The target is ribonuclease VapC from Pseudomonadota.

Target sequence: MPADIAFDSNMVLYLLSTEEAKAETAARLLSQKGVVSVQVLNEVSNVMRRKWQMDWEEIDDFLQALMPVCIIRPLTLSVHRLGLDLARRHHFSIYDAMIVAAAIDSGCRVLYSEDMQHGFTVESLQIINPFHA

Starting antibody Fv, numbered sequentially along each chain: VH: QVELVQSGAEVKKPGESLKISCKGSGYIFDFYYIGWVRQAPGKGLEWMGIIFPGRGETRYSPSFQGQVTISADKSISTAYLQWSSLKASDTAMYYCARILLFSRSGKFDYWGQGTLVTVSS VL: DIALTQPASVSGSPGQSITISCTGTSSDFGPGNYVSWYQQHPGKAPKLMIYEYSKRASGVSNRFSGSKSGNTASLTISGLQAEDEADYYCSSSDTSGKYIVFGGGTKLTVL

This is the structural model for those sequences.
């Protein structure tokens, strides 16, 4: 089945948040089988390592728990080229653009993100902040 | 909807073995540690240890190291607490509870209903 | 020293405020350590009330509040009600969340 939803890095990181309500929401959304690009895995790993000072075993444990519940998508050259075009046209950061491009390439209709503009539509993909009132 | 359902009450004799279970549902089991907590009759809560089901990594309270075995089978979302030879002093209520993987809070946000273990001649 | 000290009991009248203390060492309350509070009614499993010293768990009345001063964490219950009669436990965890200690517990009686 084609995936309908995709996740930004901040959604995945909320699983580790002390904000109980947001962590519970993230866990519920991530229990659906949605798309997580390798770009998201890179960003999550970087935050865990550099900002939260987790050791490599802890990072591996988290990623091993995450991967079975998600559809992991690589960043192909064609996805990367789409991402650069999106960054130029819509002023996404490079990393955000890669996440958006992977979601579009995967046929997703929704990308969950707290940091990107809620309600913004790129082609047939809508960016939704699940914490937006 | 999050539930931790424990196996039923047990009545045992000293020297017998026992394995009790804690099954998680309504959440992603692998995102949580499972802890075990003992409460002897009329006494307070005692932390026994914790397991990460993903790697089977355990950590025991010094008071329980070598006294019990904590294990998990993540394929069925279940953690276990096991004795090889029960003593009368093992008579207690045993709770399982979860902590979000790598949470800095250290909070047990959901608890099982408890398993009463009675060990008597 | 990882032992957390709570009074054995406290009491109050309906409508009053009471405070339950949880005292440990500086290592129990050091950077990255957190205290949680649990309520337990007879025959029931503990229920998380407060975490990270002062954050209320989901669905917990704002009559419950937590605080920290030095090596003492406190649980305060305002507007005391009969249903608040229970045992209350504090806990402290290390920075990894993998090593936990409970206080001895406090029985709250509502007169």
């Amino acid at each position: 089945m084609p995936a309908d939803i995709a996740f930004d890095s901040n959604m995945v990181l909320y699983l580790l948040s002390t904000e109980e309500a947001k962590a519970e929401t993230a866990a519920r959304l991530l229990s659906q089988k949605g798309v997580v690009s390798v770009q998201v895995l890179n960003e999550v790993s970087n935050v865990m390592r550099r900002k939260w000072q987790m050791d490599w075993e802890e990072i591996d444990d988290f990623l091993q728990a995450l991967m079975p519940v998600c559809i992991i998508r690589p960043l192909t050259l064609s996805v990367h080229r789409l991402g650069l075009d999106l960054a130029r046209r819509h002023h996404f950061s490079i990393y955000d653009a890669m996440i958006v491009a992977a979601a579009i390439d995967s046929g997703c209709r929704v990308l969950y993100s707290e940091d990107m503009q809620h309600g913004f539509t790129v082609e047939s993909l809508q960016i939704i902040n699940p914490f937006h009132a | 909807q999050v539930e931790l359902v424990q196996s039923g009450a047990e009545v045992k004799k000293p020297g017998e073995s026992l394995k009790i279970s804690c099954k998680g549902s309504g959440y992603i089991f692998d995102f949580y540690y499972i802890g075990w907590v003992r409460q002897a009759p009329g006494k307070g809560l005692e932390w026994m240890g914790i397991i990460f089901p993903g790697r089977g990594e355990t950590r025991y309270s010094p008071s329980f190291q070598g006294q019990v075995t904590i294990s998990a089978d993540k394929s069925i979302s279940t953690a276990y607490l096991q004795w090889s030879s029960l003593k009368a002093s093992d008579t207690a209520m045993y709770y399982c509870a979860r902590i979000l993987l790598f949470s800095r809070s250290g909070k047990f946000d959901y608890w099982g209903q408890g398993t009463l273990v009675t060990v008597s001649s | 020293d990882i032992a957390l000290t709570q009074p054995a009991s406290v009491s109050g009248s309906p409508g009053q405020s009471i405070t339950i203390s949880c005292t440990g060492t500086s290592s129990d309350f050091g950077p990255g350590n957190y205290v949680s509070w649990y309520q337990q009614h007879p025959g029931k499993a503990p229920k998380l009330m407060i975490y990270e010293y002062s954050k209320r768990a989901s669905g917990v009345s704002n009559r419950f509040s937590g605080s920290k001063s030095g090596n003492t964490a406190s649980l305060t219950i305002s507007g005391l009600q009969a249903e608040d009669e229970a045992d209350y436990y504090c806990s402290s965890s290390d920075t990894s969340g993998k090593y936990i200690v409970f206080g001895g517990g406090t029985k709250l009686t509502v007169l």

All structures and changes in binding described here are computed predictions, unconfirmed by measurement.

## Variant 1: heavy Arg104

The first mutation changes heavy arginine 104 to serine in CDR-H3, where the arginine only grazes target Thr18. Predicted affinity decreases, so the starting design remains the baseline. The variant cannot be placed reliably on the target, and the arginine's marginal contact does not explain the loss.

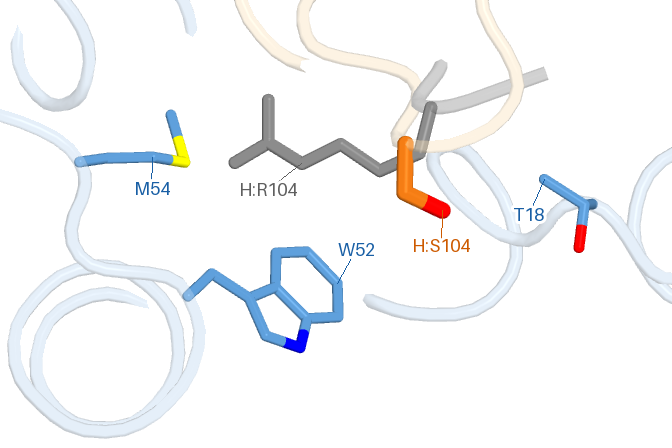
Heavy arginine 104 to serine, with the old side chain in gray, the new one in orange, and target Thr18, Trp52 and Met54 in blue. These views use one predicted model apiece and draw its polar contacts as dashes; the discussion ignores those that don't recur across predictions.

## Variant 2: heavy Phe31

In CDR-H1, mutating heavy phenylalanine 31 to leucine replaces a ring that rests against target Leu15, Ala65 and Leu66. Predicted affinity increases greatly, and this variant becomes the baseline.

The leucine meets target Leu15, Phe62 and Ala65. Elsewhere, heavy Leu100 and Leu101 lose contact with target Leu15 and Phe62, respectively, and light Glu52 loses its hydrogen bond to target Thr18. A smaller, branched side chain probably fits this nonpolar helical surface well enough to outweigh those losses.

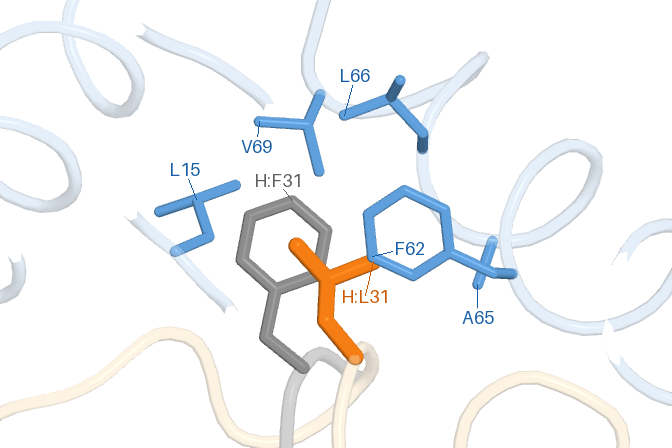
Heavy phenylalanine 31 to leucine, with target Leu15, Phe62, Ala65 and Leu66.

## Variant 3: light Ser58

Light serine 58 to aspartate alters a CDR-L2 residue in glancing contact with target Glu20. There is a large decrease in predicted affinity, and the serine stays. No dependable model of the complex emerges, but repulsion between the new carboxylate and target Glu20 is a plausible cause.

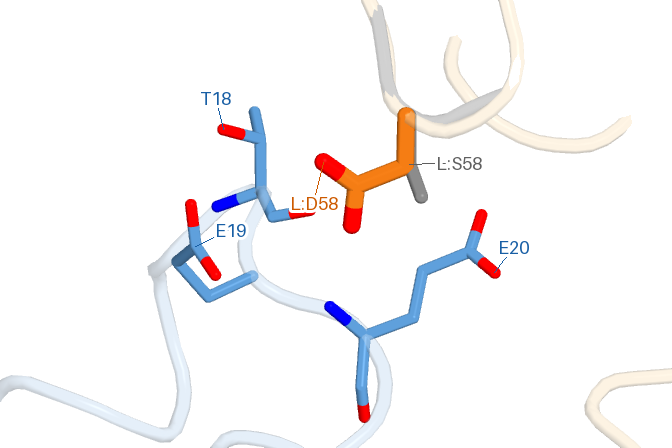
Light serine 58 to aspartate, overlaid on the baseline's pose, with target Thr18, Glu19 and Glu20.

## Variant 4: heavy Ile28

This variant changes heavy isoleucine 28 to tryptophan, at a CDR-H1 position that lies against target Val69. Predicted affinity decreases sharply, leaving the baseline as it is. The bound arrangement is uncertain, though the indole may be too bulky for the space that isoleucine occupies.

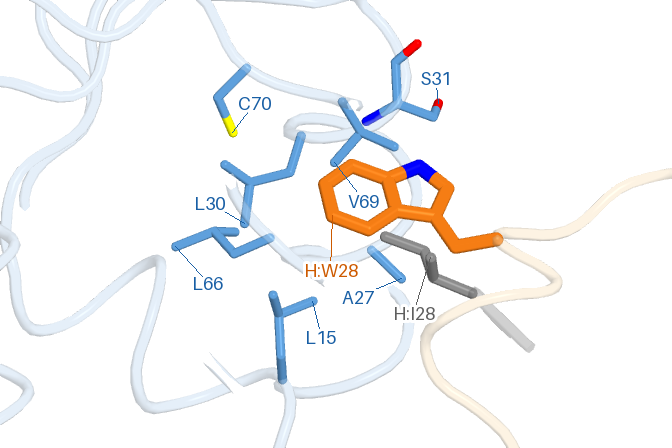
Heavy isoleucine 28 to tryptophan, with target Leu15, Ala27, Leu30 and Val69 among the residues shown.

## Variant 5: heavy Ile28

Heavy isoleucine 28 to leucine alters the same contact with target Val69. Here too the decrease in predicted affinity is large, and isoleucine is retained. The leucine's contacts cannot be assigned with confidence. Because leucine matches isoleucine in size, bulk alone cannot account for both results, and the site probably favors the shape of isoleucine, which branches closer to the backbone.

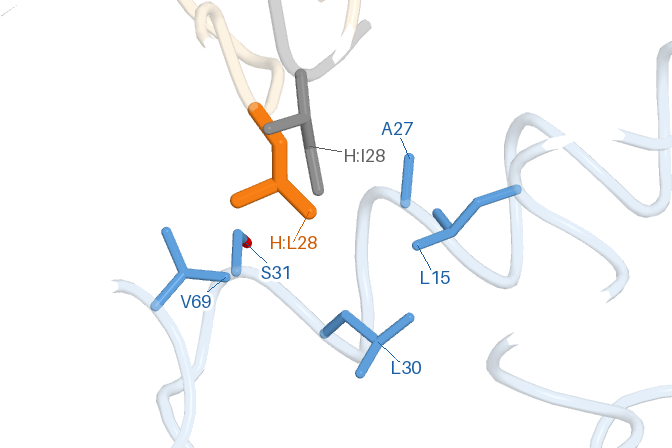
Heavy isoleucine 28 to leucine, with target Leu15, Ala27, Leu30 and Val69.

## Variant 6: heavy Phe102

In CDR-H3, heavy phenylalanine 102 to serine removes a ring lying against target Met54 and Glu58. Predicted affinity increases, and the serine joins heavy Leu31 in the baseline. Its hydroxyl forms a hydrogen bond to target Glu58. That carboxylate is likely better served by a small polar partner than by a ring that screens it from water.

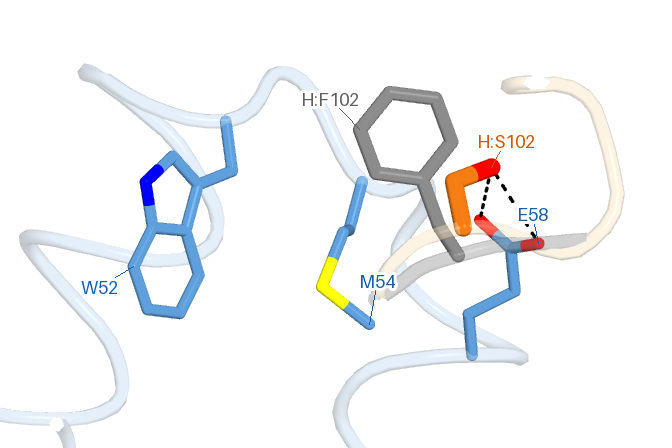
Heavy phenylalanine 102 to serine, with target Trp52, Met54 and Glu58.

## Variant 7: heavy Tyr110

Heavy tyrosine 110 to histidine changes a CDR-H3 residue that both leans on target Glu20 and hydrogen-bonds to it. Predicted affinity is essentially unchanged, so the baseline keeps tyrosine. Histidine preserves the hydrogen bond without the packing, which suggests that the larger ring adds little here.

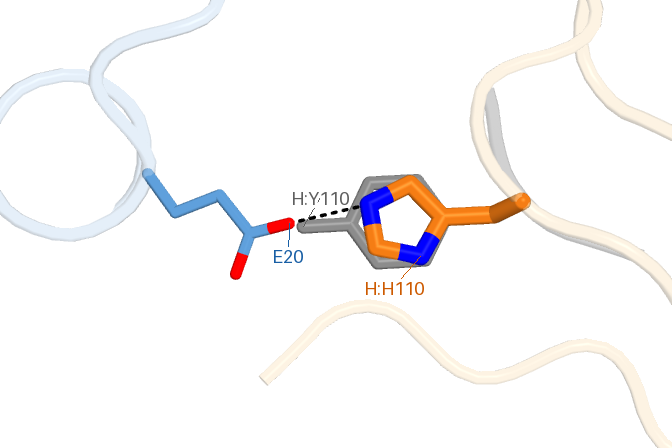
Heavy tyrosine 110 to histidine, with target Glu20.

## Variant 8: heavy Leu101

Also in CDR-H3, heavy leucine 101 to tyrosine replaces a side chain nestled against target Leu16 and Trp52. The mutation decreases predicted affinity and is set aside. Tyrosine touches the same two residues, and heavy Arg55 gains a salt bridge to target Asp60, so the contacts alone do not explain the result. The rigid, more polar phenol may suit this nonpolar patch less well.

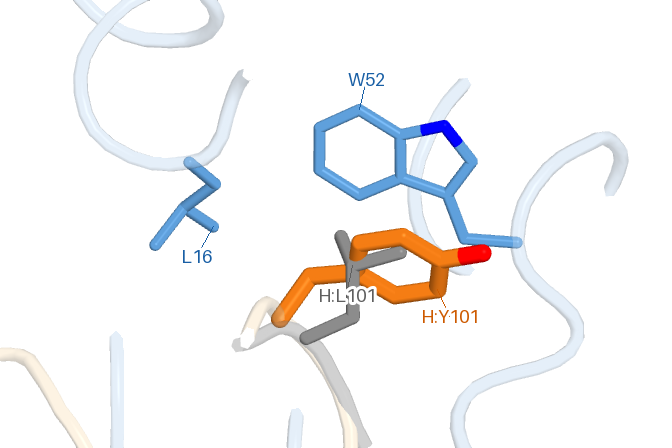
Heavy leucine 101 to tyrosine, with target Leu16 and Trp52.

## Variant 9: heavy Arg55

The mutation is heavy arginine 55 to tyrosine, in CDR-H2. The arginine lies along target Asp61 and Gln64 and forms a salt bridge with the aspartate. Predicted affinity decreases steeply, and the baseline stands. Although the variant has no reliable pose, the likely cost is the loss of a positive charge facing an acidic stretch of helix.

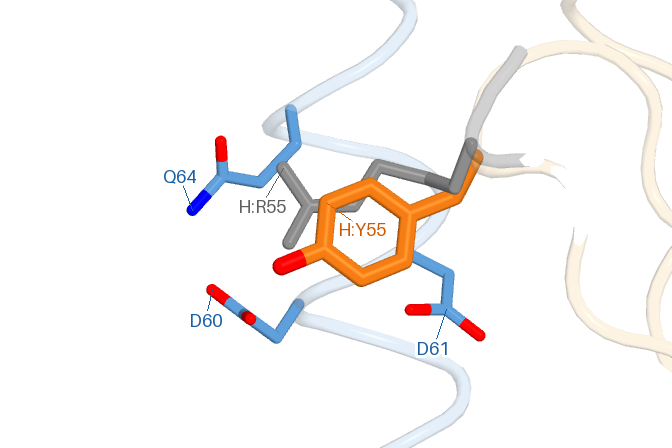
Heavy arginine 55 to tyrosine, with target Asp60, Asp61 and Gln64.

## Variant 10: heavy Gly54

Heavy glycine 54 to glutamate adds a side chain where CDR-H2 just brushes target Ala65. A large decrease in predicted affinity follows, so glycine remains. How the variant would sit is unclear. Glutamate might crowd the target helix, repel its acidic residues, or disturb a loop conformation that depends on glycine.

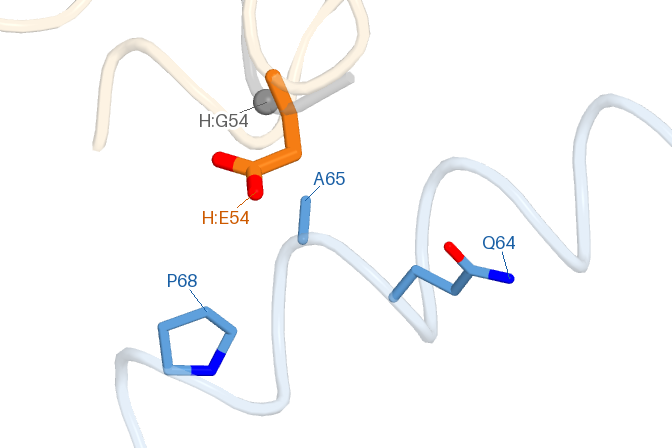
Heavy glycine 54 to glutamate, with target Gln64, Ala65 and Pro68.

## Variant 11: heavy Arg55

Heavy arginine 55 to glycine removes the side chain that pairs with target Asp61 and touches Gln64. Predicted affinity decreases greatly, and arginine is kept. The modelled complex is again unreliable. Since neither a large neutral ring nor glycine can stand in for arginine, its charge and reach probably matter more than its volume.

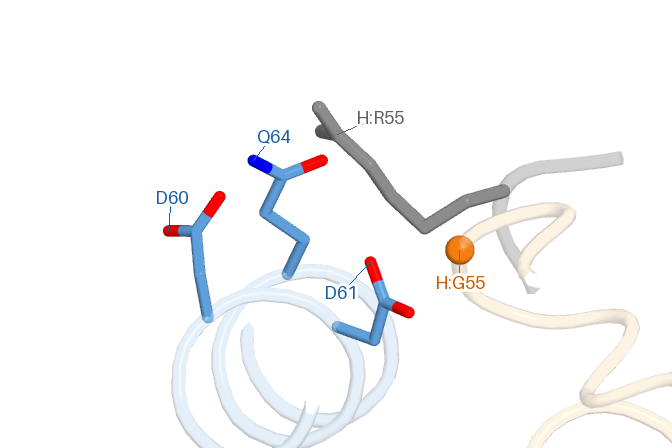
Heavy arginine 55 to glycine, with target Asp60, Asp61 and Gln64.

## Variant 12: heavy Glu57

In CDR-H2, heavy glutamate 57 to asparagine replaces an acidic residue close to target Asp61. The result is an increase in predicted affinity, and the mutation enters the baseline.

Asparagine hydrogen-bonds to target Asp61. Heavy Arg55 also gains a salt bridge to target Asp60, while the backbone of heavy Gln1 loses a hydrogen bond to target Glu24. The benefit most likely comes from exchanging repulsion between two carboxylates for a favorable polar contact.

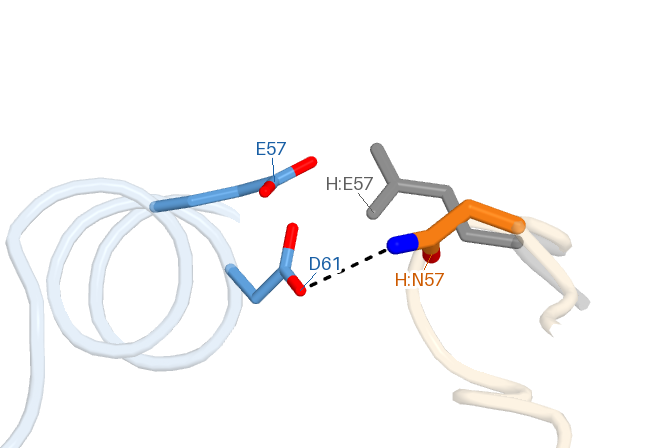
Heavy glutamate 57 to asparagine, with the target's own Glu57 and Asp61.

## Variant 13: heavy Ser103

Heavy serine 103 to isoleucine changes a CDR-H3 residue that hydrogen-bonds to target Glu58 through both backbone and hydroxyl. Predicted affinity stays about level, and the serine is retained.

Only the backbone bond survives, and the hydrogen bonds from heavy Ser102 to target Glu58 and from light Tyr51 to target Thr18 also disappear. In return, heavy Tyr33 contacts target Glu58, heavy Arg55 hydrogen-bonds to target Gln64, and heavy Arg59 forms a salt bridge with target Glu57. These gains and losses may roughly cancel.

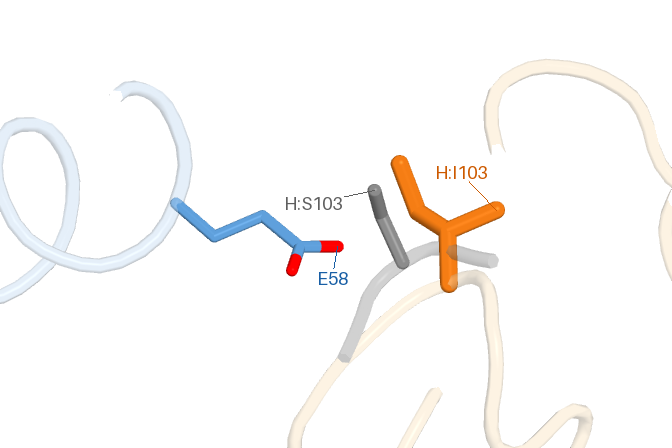
Heavy serine 103 to isoleucine, with target Glu58.

## Variant 14: heavy Tyr27

Heavy tyrosine 27 to valine affects a CDR-H1 residue with no persistent target contact. Predicted affinity decreases sharply, and the mutation is not carried forward.

Valine skims target Ala27, while heavy Ile28 loses its contact there and light Tyr51 parts from target Thr18. Heavy Gln1, Tyr33 and Tyr110 gain contacts with target Glu24, Glu58 and Glu20, respectively. Such scattered changes suggest that the tyrosine supports the loop's shape and thereby the seating of the antibody.

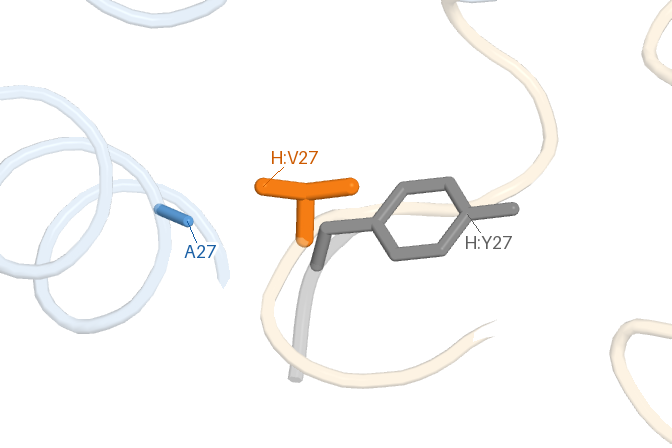
Heavy tyrosine 27 to valine, with target Ala27.

## What the predictions favor

The best design carries three heavy-chain mutations: phenylalanine 31 to leucine, phenylalanine 102 to serine and glutamate 57 to asparagine. Its predicted affinity is far above that of the start, and its interface is modelled with confidence.

Final sequence: VH: QVELVQSGAEVKKPGESLKISCKGSGYIFDLYYIGWVRQAPGKGLEWMGIIFPGRGNTRYSPSFQGQVTISADKSISTAYLQWSSLKASDTAMYYCARILLSSRSGKFDYWGQGTLVTVSS VL: DIALTQPASVSGSPGQSITISCTGTSSDFGPGNYVSWYQQHPGKAPKLMIYEYSKRASGVSNRFSGSKSGNTASLTISGLQAEDEADYYCSSSDTSGKYIVFGGGTKLTVL

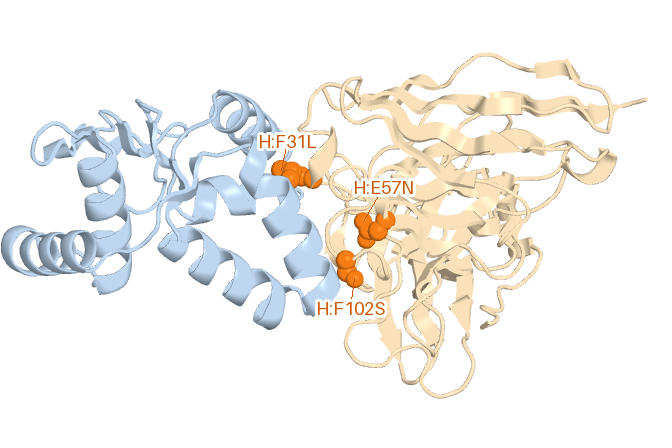
The final complex, with the target in pale blue, the antibody in pale orange and the mutated side chains as orange spheres.

On the target's nonpolar surface, the predictions favor aliphatic side chains of particular shapes: heavy Ile28 against target Leu15, Ala27 and Val69, heavy Leu31 against target Phe62, Ala65 and Leu66, and heavy Leu101 against target Leu16 and Trp52. Heavy Tyr32, Phe52 and Leu100 add packing, although no variant tests them.

On the acidic surface, they favor positive charge and hydrogen-bond donors. Heavy Arg55 pairs with target Asp60 and Asp61, heavy Asn57 and Tyr33 bond to Asp61, and heavy Ser102 and Ser103 bond to target Glu58. Heavy position 103 also tolerates isoleucine, and heavy position 110 accepts tyrosine or histidine opposite target Glu20.

The predictions disfavor carboxylates at heavy positions 54 and 57 or light position 58, and the aromatic rings examined at heavy positions 28, 31, 101 and 102. They also favor keeping heavy Tyr27, Gly54 and Arg104, which appear to matter despite having little or no contact with the target.